# Side-chain changes in a minibinder against a transcriptional repressor

The target was a transcriptional repressor.

Target sequence: MDRGTPQPTPTPDPGGSGLPDPVDEAVRRIRAHGERVTIARTAVLRVLADSKAYLTADQIFVEVSRAAPGVHRTTIYRALDALERLGLVVQTRMGQDAAAYQLAAYLLGESDPRLHVVCRACGRVQEVAGDLLDAVARRLAAEYAFRLDPTGVALTGHCDTCTRNPLPTRGRA

Starting binder sequence: PPPWERWLREVDNDGDLSDLEVEMYFINQALWGYQRKVRREGGLSRRERRDFERLARRFRELFREWMRQR

Here is the predicted structure of the unmutated complex.
């Protein structure tokens, strides 16, 4: 599973999933909409594709800045806005802290929605079974006439580690 | 300077990237990542060094093509 192996086109995952590179598909869709595939948009797409987690705009900026100098923070926000309008990136609120972003599920080769749990103390994100909300969705429909849209849902709480160790870890550095 | 350092300074940040330039950007990121690892850790493993050399070779090929199209 050598992601660094050179390919004729950017193909970051030869590891047997068989799924196309989500960035290649995103680029095709940007072009299909008549939009530009800029450095900033490309960089954001790669950072999100390599991440298993939702990232804030600041976290994306840090990762993009590692690759090259000169990308301004406002350029990242504009790229995220453009990619979201195109349906390539989704935004969610994780515990009301800051908006976080990830690639749309269809780019990741997923036909079913993924459910994420986020620790409010450490920020760790865990992907969990999507059917955990099935009973909730049924009750919302029956009792409140509300159809739950599970795409991009994130649930917040505290992981077991943070429950056992409630001391703030942020202030130690 | 290596072509992946020159290219990043010369490519139009606001321009529409061709398929060639998208591939060049991804390889550029990987090469910069290895260079950062060398600075941080003092070197690369044998596997990483081979990967760096393959990517650098591929980038030079693409850079020559990019120069022809300009």
């Amino acid at each position: 599973m050598d992601r660094g192996t050179p390919q004729p086109t950017p193909t970051p995952d030869p590891g047997g999933s068989g799924l196309p590179d989500p960035v290649d598909e995103a680029v095709r869709r940007i072009r299909a909409h008549g939009e530009r595939v800029t450095i900033a948009r490309t960089a954001v797409l790669r950072v999100l594709a390599d991440s298993k987690a939702y990232l804030t705009a600041d976290q994306i900026f840090v990762e993009v800045s590692r690759a090259a100098p000169g990308v301004h923070r406002t350029t990242i926000y504009r790229a995220l806005d453009a990619l979201e309008r195109l349906g390539l990136v989704v935004q969610t609120r994780m515990g009301q802290d800051a908006a976080a972003y990830q690639l749309a599920a269809y780019l990741l080769g997923e036909s079913d929605p993924r459910l994420h749990v986020v620790c409010r103390a450490c920020g760790r994100v865990q992907e969990v079974a999507g059917d955990l909300l099935d009973a909730v969705a049924r009750r919302l429909a029956a009792e409140y006439a509300f159809r739950l849209d599970p795409t991009g849902v994130a649930l917040t709480g505290h992981c077991d580690t943070c429950t056992r160790n409630p001391l703030p870890t942020r202030g130690r550095a | 300077p290596p072509p992946w350092e020159r290219w990043l300074r010369e490519v139009d940040n606001d321009g529409d990237l061709s398929d060639l330039e998208v591939e060049m950007y991804f390889i550029n990121q990987a090469l910069w990542g290895y260079q950062r690892k060398v600075r941080r850790e003092g070197g690369l493993s044998r596997r990483e060094r081979r990967d760096f050399e393959r990517l650098a070779r591929r980038f030079r090929e693409l850079f020559r093509e990019w120069m022809r199209q300009r």

All structures were predicted, and every binding outcome was computed from them rather than measured.

## 1. Aspartate 19 to serine

The modeled complex suggested that changing aspartate 19 to serine, in the binder's second helix, loosened binding relative to the starting design, which remained the baseline. The change removed a negative charge, but neither version could be placed reliably on the target, so contacts could not explain the loss.

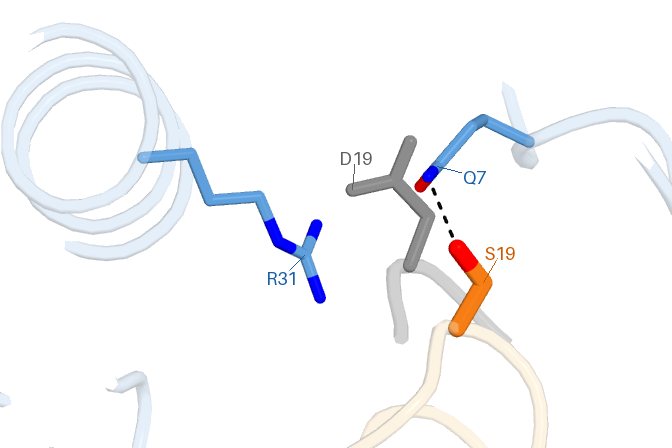
Aspartate 19 to serine, with the old side chain in gray, the new one in orange, and target residues Gln7 and Arg31 in blue. Here and below, any dashes link polar atoms that lie close in one sampled model; the text follows the consensus of the predictions, so the two can differ.

## 2. Leucine 17 to aspartate

For predicted binding, changing leucine 17 to aspartate was detrimental. It put a charge in place of a hydrophobic side chain in the loop before the second helix. With both poses uncertain, a need for nonpolar character here was only an inference.

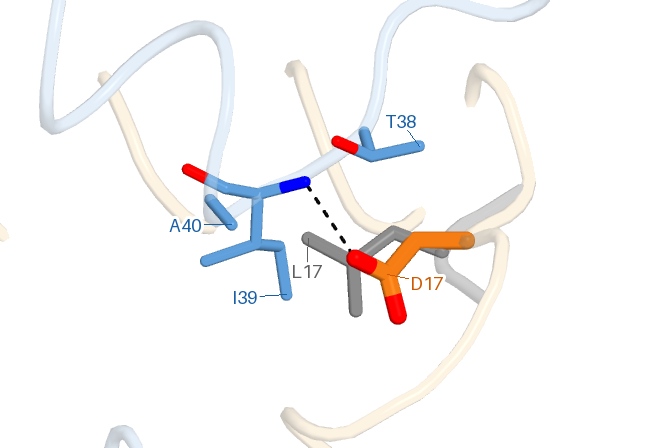
Leucine 17 to aspartate, with the old binder laid onto the new pose, beside target Thr38, Ile39 and Ala40.

## 3. Arginine 58 to methionine

As a result of changing arginine 58 to methionine, predicted affinity was neither gained nor lost. Removing this positive charge from the third helix left the binder's placement unresolved, and the baseline was kept.

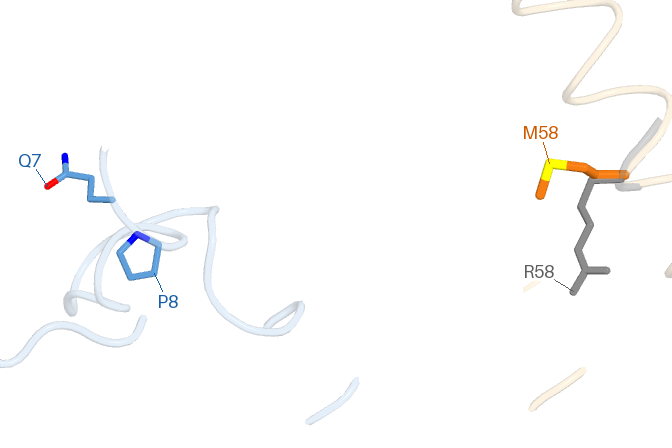
Arginine 58 to methionine, with target Gln7 and Pro8.

## 4. Arginine 47 to alanine

For arginine 47 to alanine, also in the third helix, computed binding was steady. Cutting a long, charged side chain back to a methyl group produced no dependable pose, and the change was not retained.

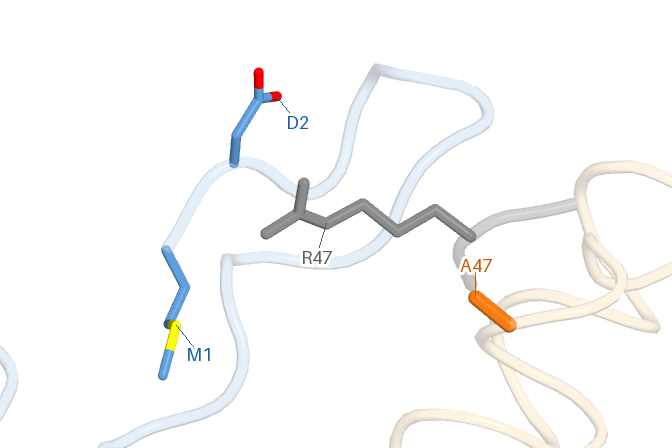
Arginine 47 to alanine, with target Met1 and Asp2.

## 5. Glutamate 23 to glycine

Changing glutamate 23 to glycine seemed to leave modeled affinity intact. Glycine usually destabilizes helices, but any cost to the second helix went undetected in a complex that was already poorly defined. The baseline kept its glutamate.

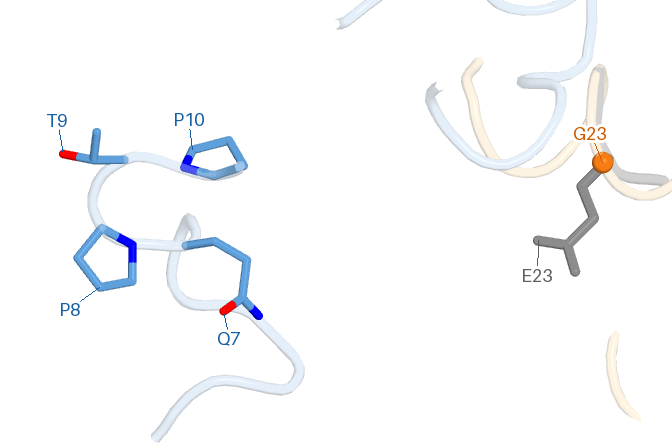
Glutamate 23 to glycine, with target Gln7, Pro8, Thr9 and Pro10.

## 6. Leucine 55 to serine

When leucine 55 was changed to serine, predicted binding held steady. A small polar group replaced a hydrophobic one in the third helix without settling how the binder met the target, and the change was set aside.

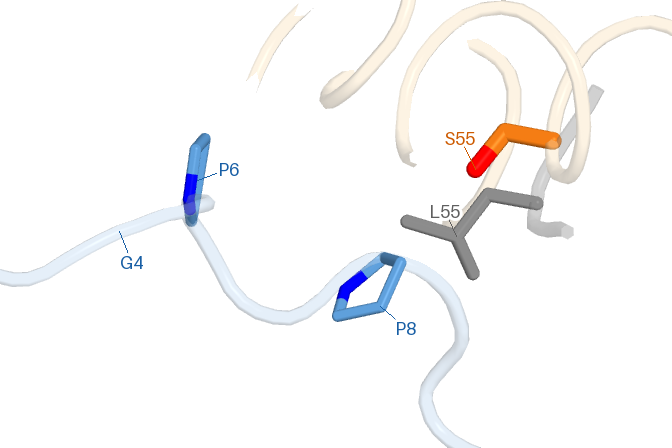
Leucine 55 to serine, with target Gly4, Pro6 and Pro8.

## 7. Leucine 17 to phenylalanine

Modeling suggested that changing leucine 17 to phenylalanine loosened binding. There was no trustworthy pose to interpret. Since both aspartate and an aromatic ring had fared worse than leucine, this loop position probably depended on shape as well as hydrophobicity.

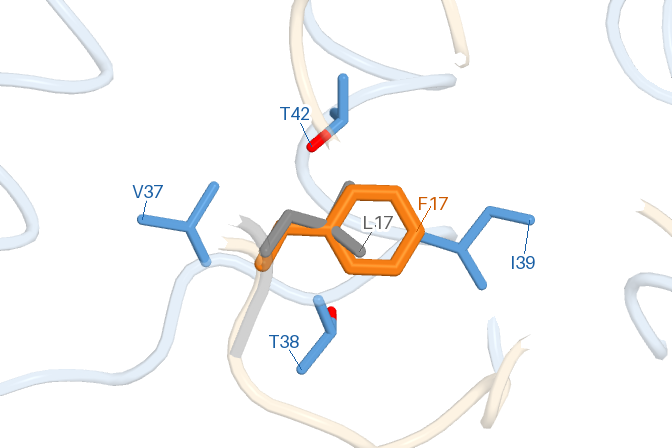
Leucine 17 to phenylalanine, with target Val37, Thr38, Ile39 and Thr42.

## 8. Phenylalanine 26 to leucine

As far as predicted binding went, changing phenylalanine 26 to leucine was beneficial. The binder now adopted a well-defined pose, with Leu26 on its second helix resting against target Val23 and Arg46. A smaller, aliphatic side chain may have fitted against the valine and the arginine's hydrocarbon stem more easily than a rigid ring. This variant became the baseline.

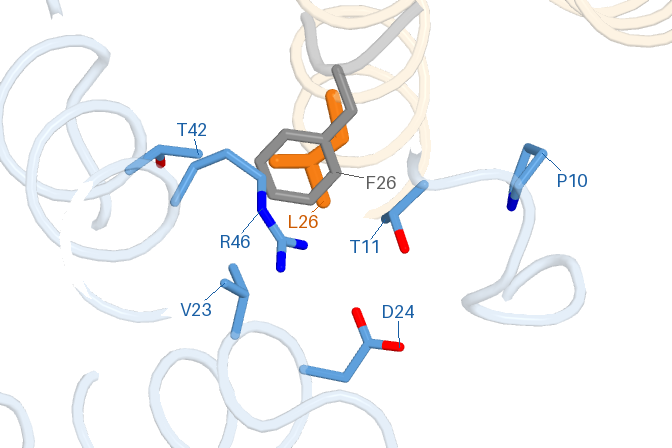
Phenylalanine 26 to leucine, with target residues including Val23, Thr42 and Arg46.

## 9. Tryptophan 32 to phenylalanine

Changing tryptophan 32 to phenylalanine brought neither gain nor loss in computed affinity. Tryptophan, in the second helix, had lain against target Ala67, whereas phenylalanine only grazed it and the pose shifted. The larger ring's contact apparently offered little net benefit. The baseline was unchanged.

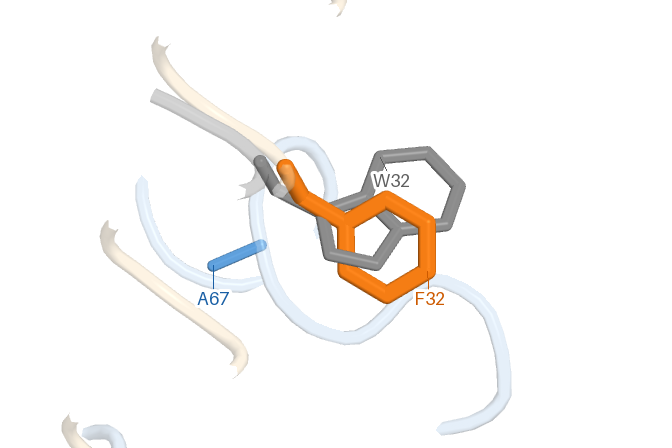
Tryptophan 32 to phenylalanine, with target Ala67.

## 10. Aspartate 14 to leucine

For aspartate 14 to leucine, predicted binding was far lower. The binder's backbone at this loop position had hydrogen-bonded to target Arg36, and after the change no reliable pose remained. Because that bond came from the backbone, aspartate may have acted indirectly, by shaping the loop or complementing the nearby positive charge.

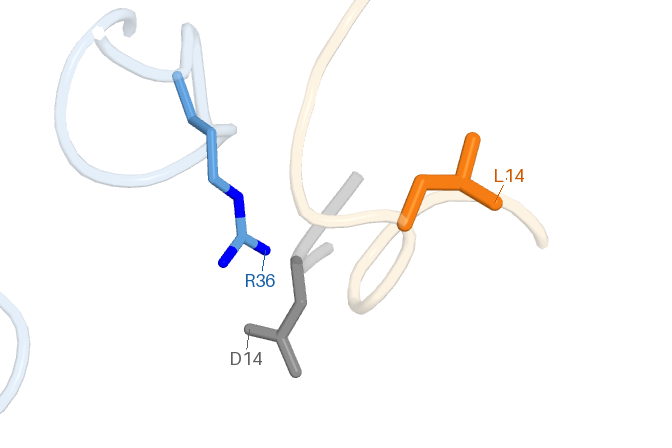
Aspartate 14 to leucine, with target Arg36.

## 11. Valine 22 to leucine

Changing valine 22 to leucine seemed to diminish modeled affinity sharply. From the second helix, valine had made only glancing contact with target Val27, Arg31, Val37 and Thr42, yet with leucine the binder lost its defined placement. The light contacts probably marked a confined space with no room for a longer side chain.

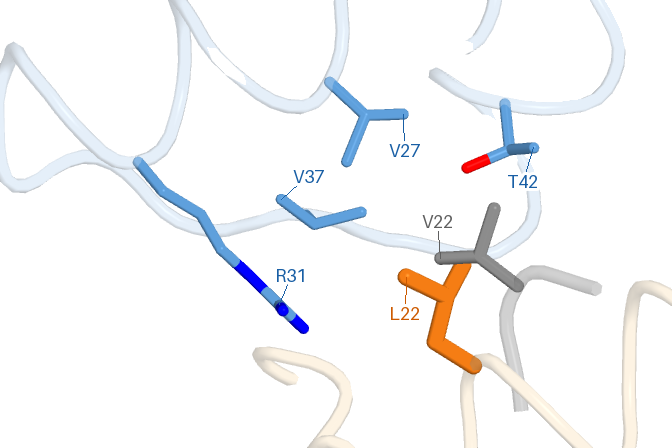
Valine 22 to leucine, with target Val27, Arg31, Val37 and Thr42.

## 12. Aspartate 19 to proline

When aspartate 19 was changed to proline, predicted binding declined. Aspartate had formed a salt bridge with target Arg31, which proline merely brushed. Serine had also been unfavorable here, so the missing negative charge was a likelier common cause than proline's rigid backbone.

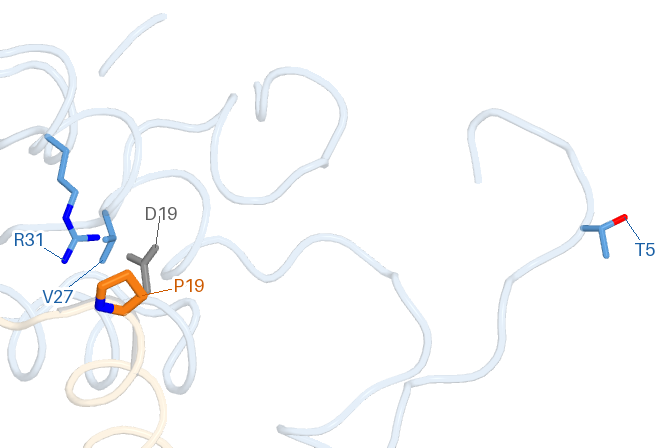
Aspartate 19 to proline, with target Thr5, Val27 and Arg31.

## 13. Tryptophan 32 to valine

The modeled complex indicated that changing tryptophan 32 to valine tightened binding. Tryptophan had packed against target Ala67, while valine touched Arg66 and Ala67 only lightly, so closer packing did not explain the gain. Less bulk may have let the rest of the helix seat better. Val32 joined Leu26 in the baseline.

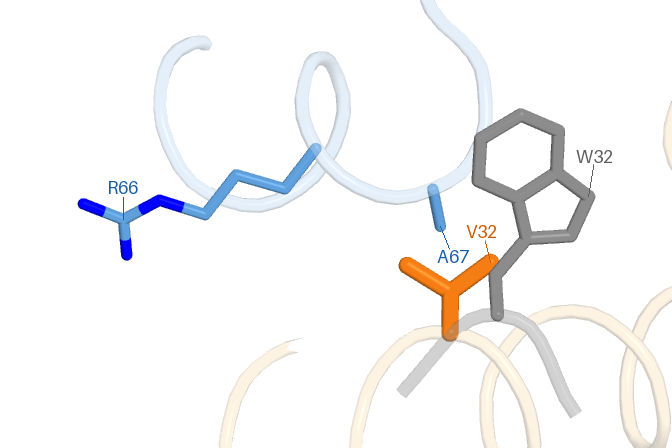
Tryptophan 32 to valine, with target Arg66 and Ala67.

## 14. Leucine 26 to serine

In terms of computed binding, changing leucine 26 to serine was neutral. Packing against target Val23, Thr42 and Arg46 gave way to a hydrogen bond with Arg46, and the binder moved. Its Val22 settled against target Val27, and its Gln29 hydrogen-bonded to target Asp50. In exchange, its Asp16 lost a salt bridge to target Arg31, and its Tyr25 no longer packed against target Ile39.

These effects appeared to cancel, and leucine was kept. The tolerance of serine suggested that the earlier gain at this position owed much to removing phenylalanine's bulk.

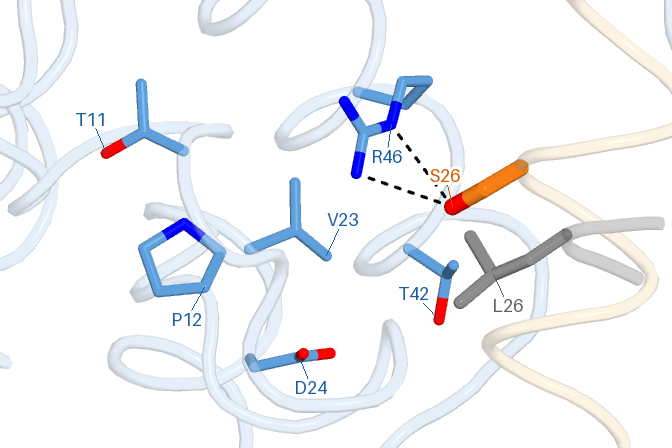
Leucine 26 to serine, with target residues including Val23, Thr42 and Arg46.

## 15. Glutamine 29 to tyrosine

As a result of changing glutamine 29 to tyrosine, a great deal of predicted affinity was gained. Glutamine, in the second helix, had rested against target Arg46 and Ala67. Tyrosine preserved those contacts, reached target Val47 and hydrogen-bonded to target Asp50. A ring tipped with a hydroxyl plausibly suited this nonpolar patch bordered by a carboxylate. The change was carried forward.

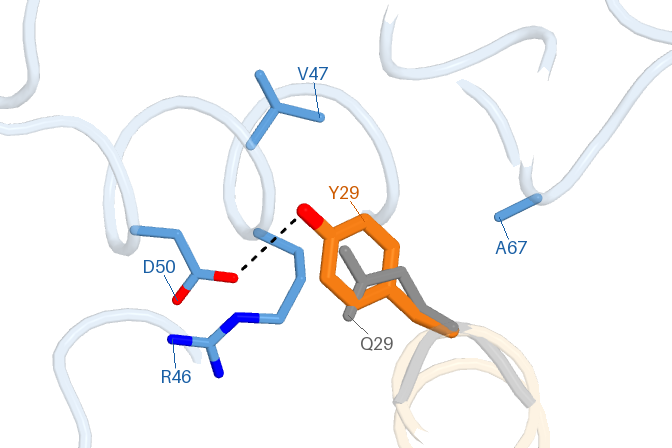
Glutamine 29 to tyrosine, with target Arg46, Val47, Asp50 and Ala67.

## 16. Valine 32 to phenylalanine

For valine 32 to phenylalanine, modeled binding was lower. Valine now sat against target Ala67 in the baseline, and phenylalanine did likewise, but binder Asn28 lost its hydrogen bond to that alanine's backbone. As valine had also outperformed tryptophan, aromatic bulk here seemed to interfere with the fit of neighboring residues.

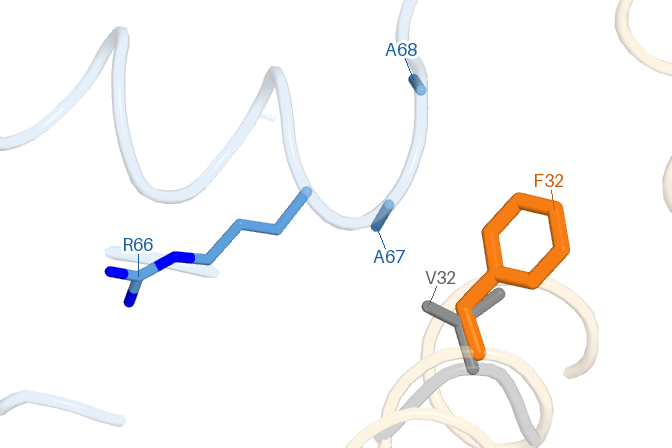
Valine 32 to phenylalanine, with target Arg66, Ala67 and Ala68.

## 17. Valine 22 to tryptophan

Changing valine 22 to tryptophan appeared to diminish predicted affinity severely. Valine had lightly touched target Val27, Arg31, Val37 and Thr42, whereas the tryptophan variant could not be positioned with confidence. This echoed the leucine result and strengthened the inference of a size limit.

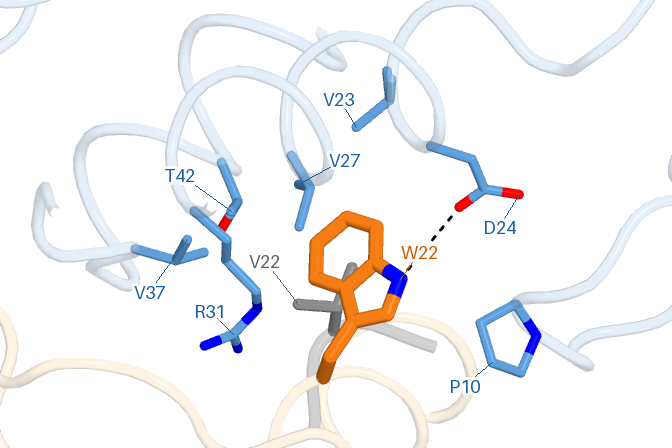
Valine 22 to tryptophan, with target residues including Val27, Arg31, Val37 and Thr42.

## 18. Asparagine 28 to tyrosine

When asparagine 28 was changed to tyrosine in the second helix, computed binding declined. Tyrosine still hydrogen-bonded to the backbone of target Ala67 and also packed against that residue. However, binder Tyr25 lost its packing with target Ala68, and binder Tyr29 its hydrogen bond to target Asp50. Accommodating the ring probably cost more than it contributed.

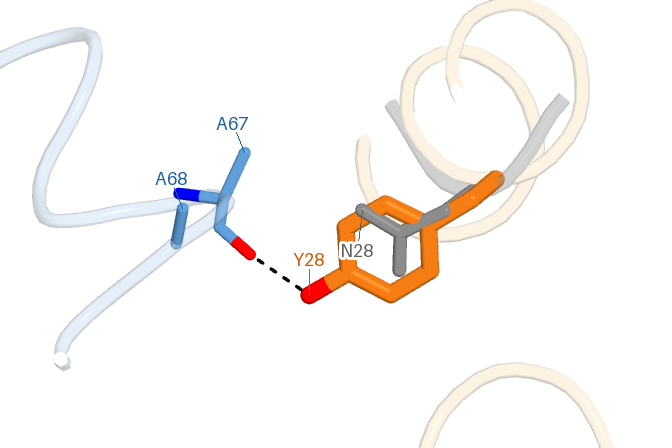
Asparagine 28 to tyrosine, with target Ala67 and Ala68.

## The final design and what the predictions favored

The best design came from trial 15 and combined phenylalanine 26 to leucine, tryptophan 32 to valine and glutamine 29 to tyrosine. It had a confidently modeled interface and was predicted to bind far better than the start.

Final binder sequence: PPPWERWLREVDNDGDLSDLEVEMYLINYALVGYQRKVRREGGLSRRERRDFERLARRFRELFREWMRQR

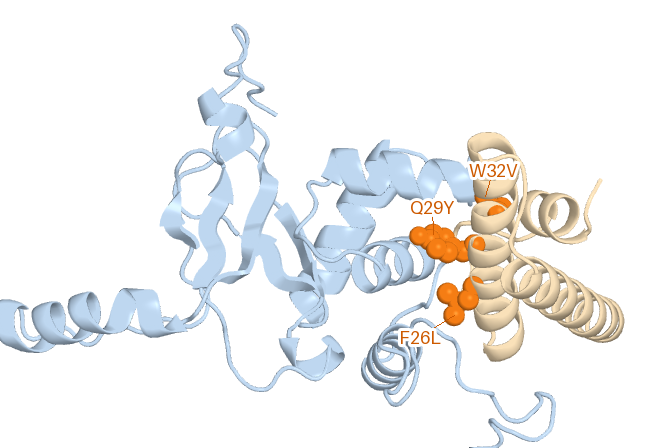
The final complex, with the target in pale blue, the binder in pale orange and the side chains that differ from the start as orange spheres.

The predictions favored an interface built from the binder's second helix and the acidic loop before it. Aspartates at binder positions 14, 16 and 19 engaged the basic patch formed by target Arg31 and Arg36. Binder Leu17 lay along target Val37, Thr38 and Ile39, with its backbone hydrogen-bonded to Arg31 and Val37. Binder Val11 and Tyr25 added packing around target Ile39, although they, like Asp16, were never varied.

Along the helix, the models preferred a compact valine at 22, leucine or serine at 26, asparagine at 28 to bond with the target backbone, and valine at 32. Added bulk was rewarded at 29, where tyrosine combined packing with a hydrogen bond to target Asp50. The predictions argued against removing the acids at 14 or 19, replacing Leu17 with an acidic or aromatic residue, enlarging Val22, or placing aromatic rings at 26, 28 or 32.